User: The target is a chemotaxis phosphatase CheX-like domain-containing protein from Acidobacteriota: MTHEQLTQMIGTATHDVFSTMLGIELEDGESYVDDAPPAPAEGVLALVGLAGTWAGSGTVACSATLARHISGQLLMQEFQHVDEEVLDAMGEVCNMILGNVKTLLEEHLGPMGLSIPTVIFGRNFTTRSVAKSQWSVVKFNCAGEVLEVHLCLVPSRETSVTHRHPAVLSLNNS

The starting design is a 75-residue minibinder: EEGILTLRIADENDEKFAFEVTFNADDEDPELRLKAVPPADLIPEAGGPYVEVEGDEEKARELVKDLPGKVRIIR

Where is the site?

Model: It covers target strands around Leu47 to Ser57 and Thr118 to Ser129, nearby loops, and a helical stretch from Glu84 to Asn95. All structures and outcomes here are computed, and no binding has been measured.

User: The first trial swaps binder Lys16 to Ala and Leu67 to Ile, both in loops, and Arg72 to Lys in strand 5. Is that expected to enhance or reduce affinity?

Model: Expected to reduce it. Neither design has a reliable pose, so contacts cannot explain why. The starting design remains the template, the best so far, on which each trial builds.

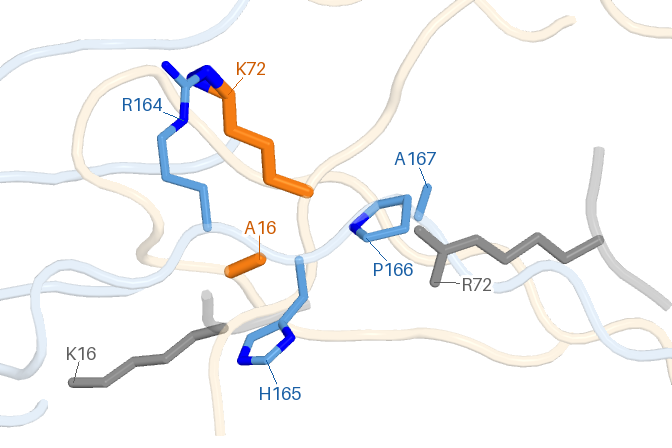
Arg72 to Lys and Lys16 to Ala near target Arg164 to Ala167, with old side chains gray, new ones orange and target residues blue. These views use one predicted model apiece and draw its polar contacts as dashes; some don't hold up in repeat predictions, and the text doesn't count them.

User: How does Glu15 to Arg, in a binder loop, change affinity?

Model: Probably lowers it. The charge reverses, but the binder's placement is too uncertain to suggest a cause.

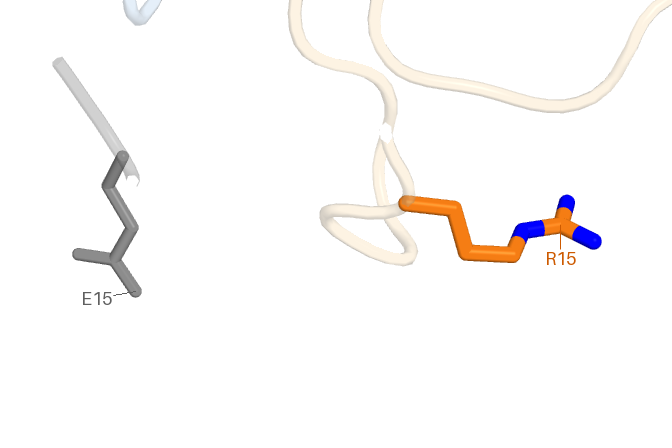
Glu15 to Arg, with no target residue near enough to draw.

User: Is Glu31 to Trp, in binder strand 3, bad news for binding?

Model: Yes, it is predicted to be. A large aromatic replaces an acid, still with no dependable pose to interpret.

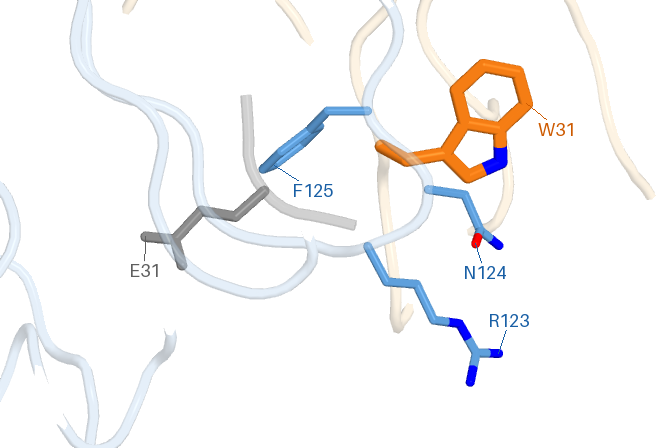
Glu31 to Trp near target Arg123, Asn124 and Phe125.

User: True or false: Ile74 to Val, in binder strand 5, strengthens binding.

Model: False; predicted binding is essentially unchanged. Trimming one carbon leaves the pose unresolved, and the template keeps Ile74.

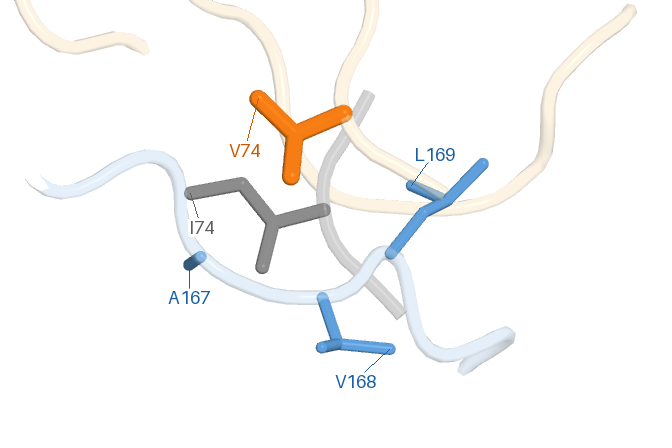
Ile74 to Val near target Ala167, Val168 and Leu169.

User: Is Asn13 to Val, in a binder loop, expected to enhance or reduce affinity?

Model: Expected to enhance it. The binder now has a credible pose, with Val13 against target Arg164. Valine may suit the nonpolar stem of that arginine, and it joins the template.

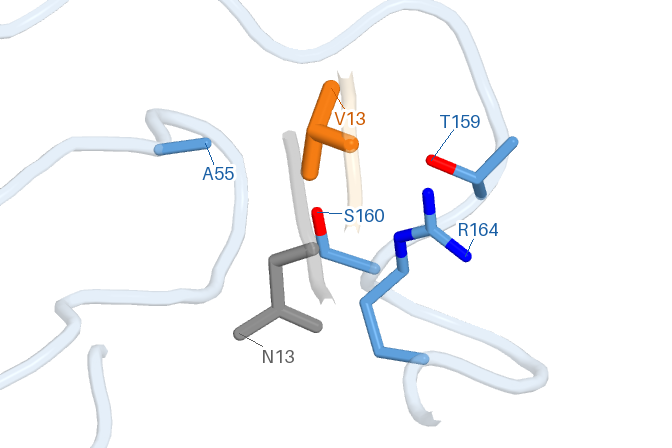
Asn13 to Val near target Ala55, Thr159 and Arg164.

User: Binder Phe19, in strand 2, rests on target Pro38, Thr59 and Trp135. How does Phe19 to Gln change affinity?

Model: Probably leaves it unchanged. Gln19 hydrogen-bonds to target Thr59, while binder Arg33 loses a salt bridge with target Glu84. The new polar contact may offset the losses. The template keeps Phe19.

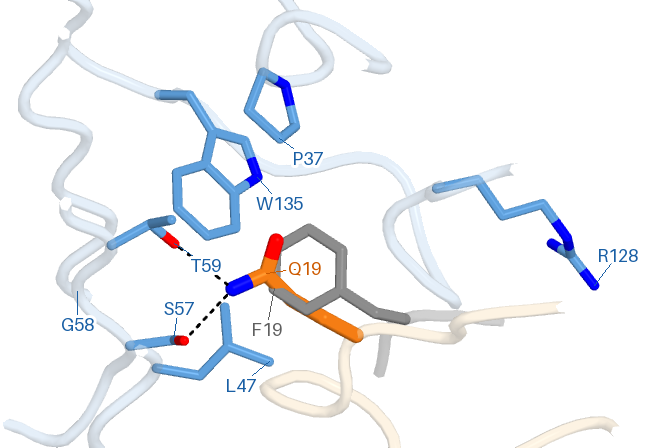
Phe19 to Gln near target Leu47, Thr59 and Trp135.

User: Binder loop residues Asp14 and Pro30 have no lasting target contacts. Is combining Asp14 to Asn, Phe19 to Gln and Pro30 to Ser bad news?

Model: No, predicted binding improves greatly, and all three enter the template. The pose shifts: Asn14 hydrogen-bonds to the target backbone at Leu50 and Gly56, Ser30 does so at Asn124, and Gln19 only grazes the surface. Binder Asp11 also gains hydrogen bonds to target Gly49 and Ser115. Neutral hydrogen-bond donors plausibly anchor both loops, but no single swap can take the credit.

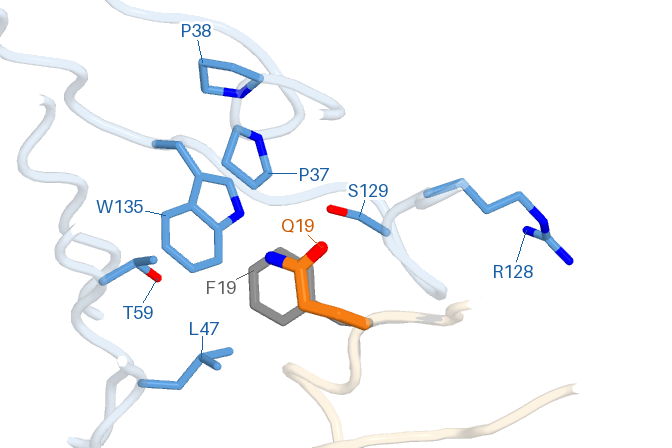
Phe19 to Gln near target Pro37, Leu47, Ser129 and Trp135.

User: Binder Ser30 holds target Asn124. In strand 3, Glu31 forms a salt bridge and backbone hydrogen bond with target Arg123, and Leu34 brushes target Val119 and Ile120. True or false: Ser30 to Asn, Glu31 to Lys and Leu34 to Tyr together strengthen binding.

Model: False; modelled binding gets much weaker. In a shifted pose, Asn30 bonds to the backbone of target Arg123, Lys31 to those of Val82 and Phe121, and Tyr34 meets target Thr118. Lysine may be repelled by Arg123, upsetting the strand pairing, though the swaps cannot be separated.

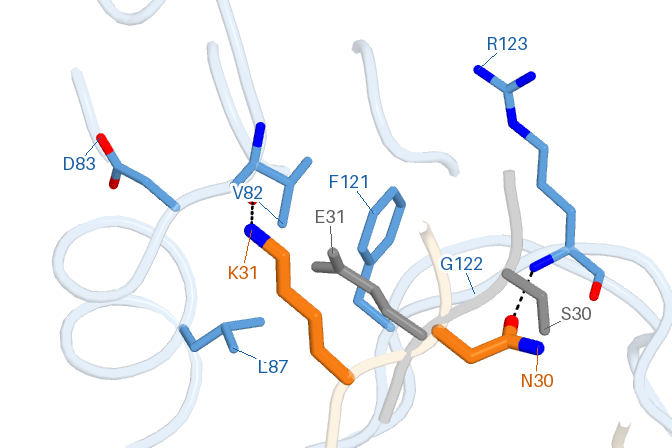
Glu31 to Lys and Ser30 to Asn near target Val82, Phe121 and Arg123.

User: Binder Asp11, in strand 1, touches target Val48 and hydrogen-bonds to Ser115 and the Gly49 backbone. Is Asp11 to Phe expected to enhance or reduce affinity?

Model: Expected to enhance it. Phe11 gives up those bonds but covers the same residues plus target Leu47, and binder Ile9 gains contact with target Leu47 and Thr118. This largely nonpolar patch probably prefers a ring to a buried charge. Phe11 is carried forward.

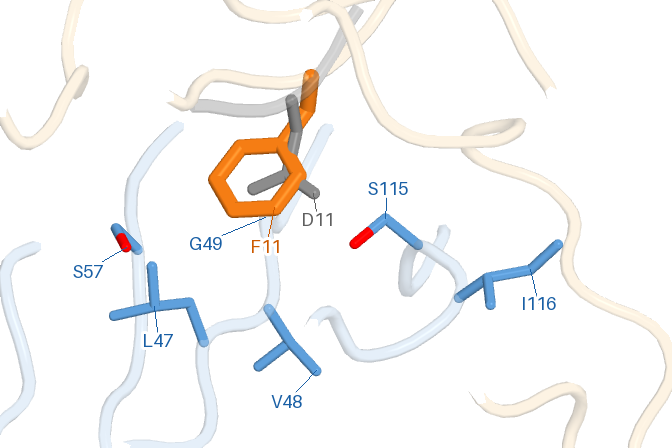
Asp11 to Phe near target Leu47, Val48, Gly49 and Ser115.

User: Binder Leu32, in strand 3, sits against target Ile120 and Phe125. How does Leu32 to Arg change affinity?

Model: Probably lowers it sharply. Arg32 merely skims target Phe121 and Gly122, the pose moves, and binder Asp29 and Ser30 lose their hydrogen bonds to target Asn124. A charged group is likely a poor match for leucine's hydrophobic seat.

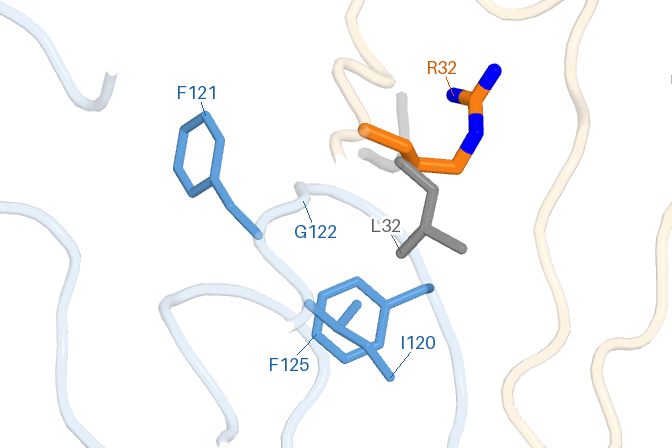
Leu32 to Arg near target Ile120, Phe121 and Phe125.

User: Binder Glu31 touches target Gly122 and keeps its salt bridge and backbone bond with Arg123. Is Glu31 to Val bad news?

Model: No, the prediction is neither good nor bad. Val31 loses the salt bridge but still leans on Arg123 and keeps the backbone bond, suggesting that strand pairing matters more here than the acid. Glu31 stays.

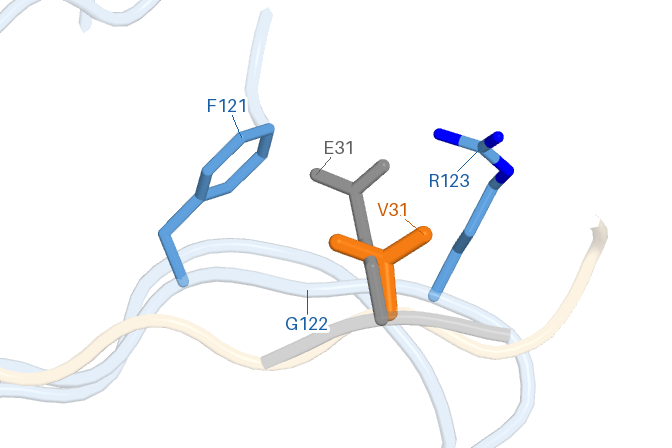
Glu31 to Val near target Phe121, Gly122 and Arg123.

User: Binder loop residue Ile43 makes no consistent target contact. True or false: Ile43 to Thr strengthens binding.

Model: True, predicted binding improves, and Thr43 joins the template. It has no regular partner on the target either, so contacts do not explain the gain.

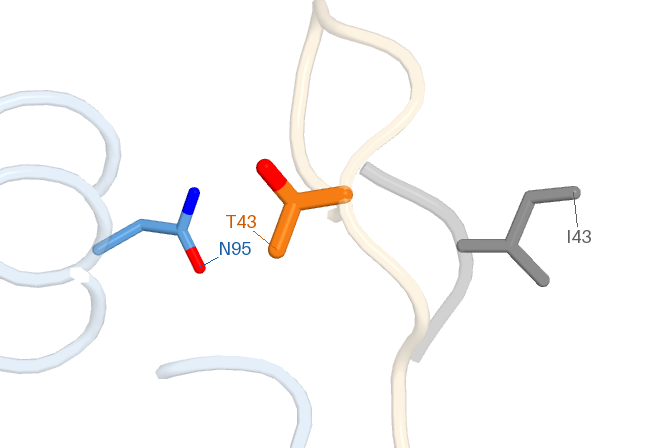
Ile43 to Thr near target Asn95.

User: Binder Arg33, in strand 3, lies against target Phe121, pairs with its backbone, and hydrogen-bonds to the Val82 backbone. Is Arg33 to Glu expected to enhance or reduce affinity?

Model: Expected to reduce it greatly. Glu33 keeps only the backbone pairing, and gains elsewhere do not compensate. Glutamate cannot donate arginine's hydrogen bond, and nearby target Asp83 and Glu84 may repel it.

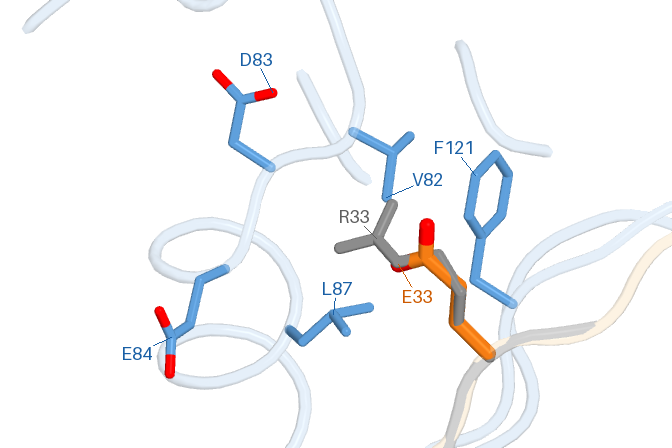
Arg33 to Glu near target Val82, Asp83, Glu84 and Phe121.

User: Binder Gln19 now contacts target Leu47 and Ser129. How does Gln19 to Trp change affinity?

Model: Probably lowers it a great deal. Trp19 keeps those contacts and reaches target Pro37, Leu45, Thr59, Arg128 and Trp135, but binder Glu20 stops packing against Arg128. Since phenylalanine and glutamine rank alike in the earlier pose, the trouble may be tryptophan's extra bulk.

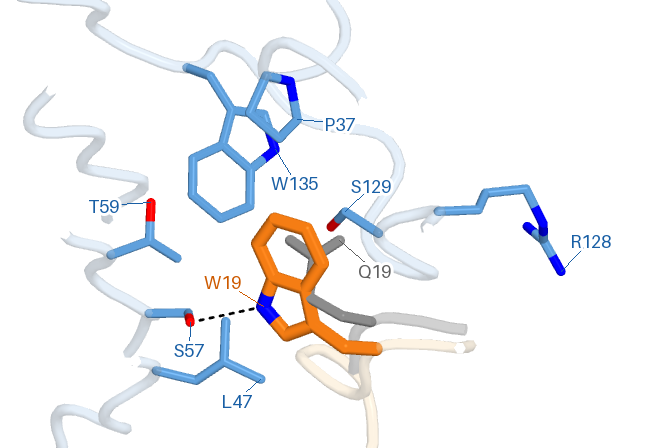
Gln19 to Trp near target Leu47, Arg128, Ser129 and Trp135.

User: Binder loop residue Glu12 has no stable target contact. Is Glu12 to Pro bad news?

Model: Yes, predicted binding is far weaker. Pro12 has no stable contact either, so the interface offers no explanation. Proline's restricted backbone might distort the loop carrying binder Val13 and Asn14.

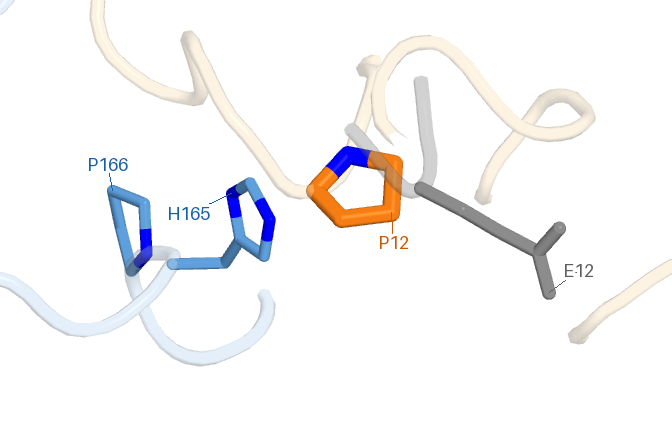
Glu12 to Pro near target His165 and Pro166.

User: Binder loop residue Glu45 rests on target Ile116. True or false: Glu45 to Asp strengthens binding.

Model: False; computed binding is essentially unchanged. The shorter Asp45 loses that contact, which therefore seems to contribute little. The template keeps Glu45.

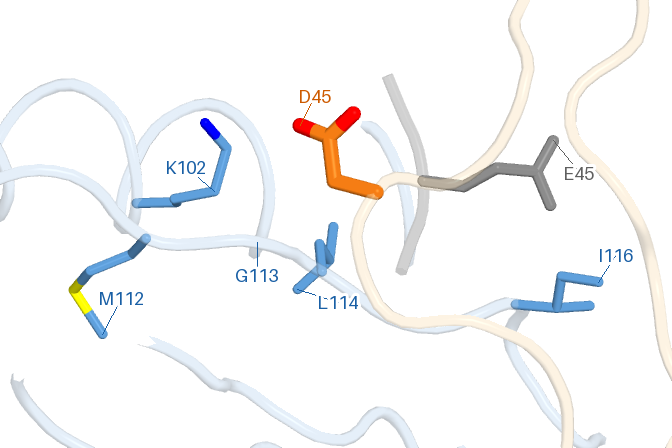
Glu45 to Asp near target Lys102, Leu114 and Ile116.

User: In a binder loop, Lys16 touches target Thr159, and Phe17 covers target Ala55, Gly56, Ala131, Cys152 and Val154. Binder Arg33 still holds target Val82 and Phe121. Are Lys16 to Gln, Phe17 to Tyr and Arg33 to Trp together expected to enhance or reduce affinity?

Model: Expected to reduce it greatly. Gln16 makes only glancing contacts, and Tyr17 retains just Cys152 and Val154. Trp33 keeps the backbone pairing and meets target Asp83, Glu84 and Leu87, but loses the Val82 bond. A hydroxyl in a nonpolar pocket or the loss of a positive charge beside acids could each be responsible.

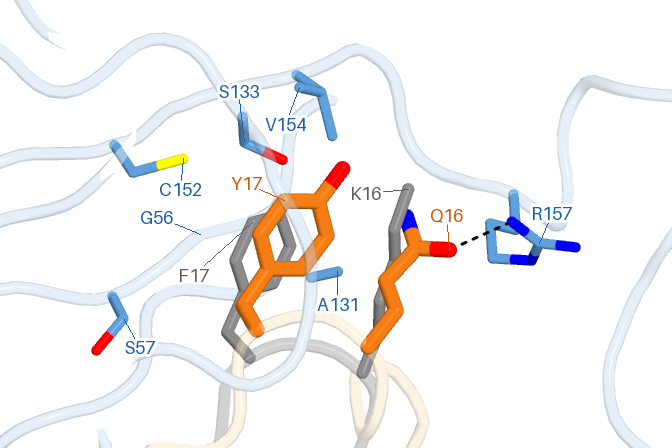
Phe17 to Tyr and Lys16 to Gln near target Ala131, Cys152, Val154 and Arg157.

User: Which design ranks best overall?

Model: The template carrying Asp11 to Phe, Asn13 to Val, Asp14 to Asn, Phe19 to Gln, Pro30 to Ser and Ile43 to Thr. It ranks far above the start, with a confidently predicted interface.

Its sequence is: EEGILTLRIAFEVNEKFAQEVTFNADDEDSELRLKAVPPADLTPEAGGPYVEVEGDEEKARELVKDLPGKVRIIR

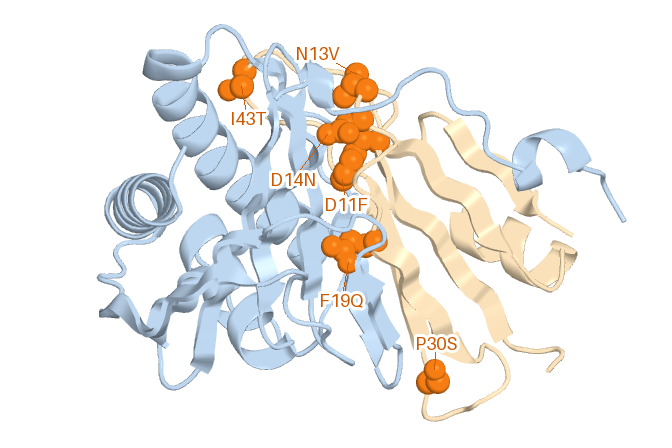
The whole final complex, with the target pale blue, the binder pale orange and side chains that differ from the start as orange spheres.

User: What does this target want from a binder?

Model: The predictions favor backbone pairing along two stretches: binder residues 18 to 22 with target Val130, Arg128 and Thr126, and binder residues 31 to 37 with target Arg123, Phe121, Val119 and Pro117.

Around that frame, they favor hydrophobic side chains on nonpolar patches: binder Phe11 on target Leu47 to Gly49, Val13 on Ala51, Leu32 on Ile120 and Phe125, and probably Phe17 by Cys152 and Val154. Binder Arg33 and Lys35 appear to suit the acidic region around target Glu84 and Asp88. Small neutral donors at binder positions 14 and 30 reach the target backbone, though their support comes from a combined swap, and Thr43 is favored for no evident reason.

In the binder, the predictions argue against arginine at 32, an acid at 33, tryptophan at 19 and proline at 12. As tryptophan at 19 shows, touching more of the target does not by itself make a better design.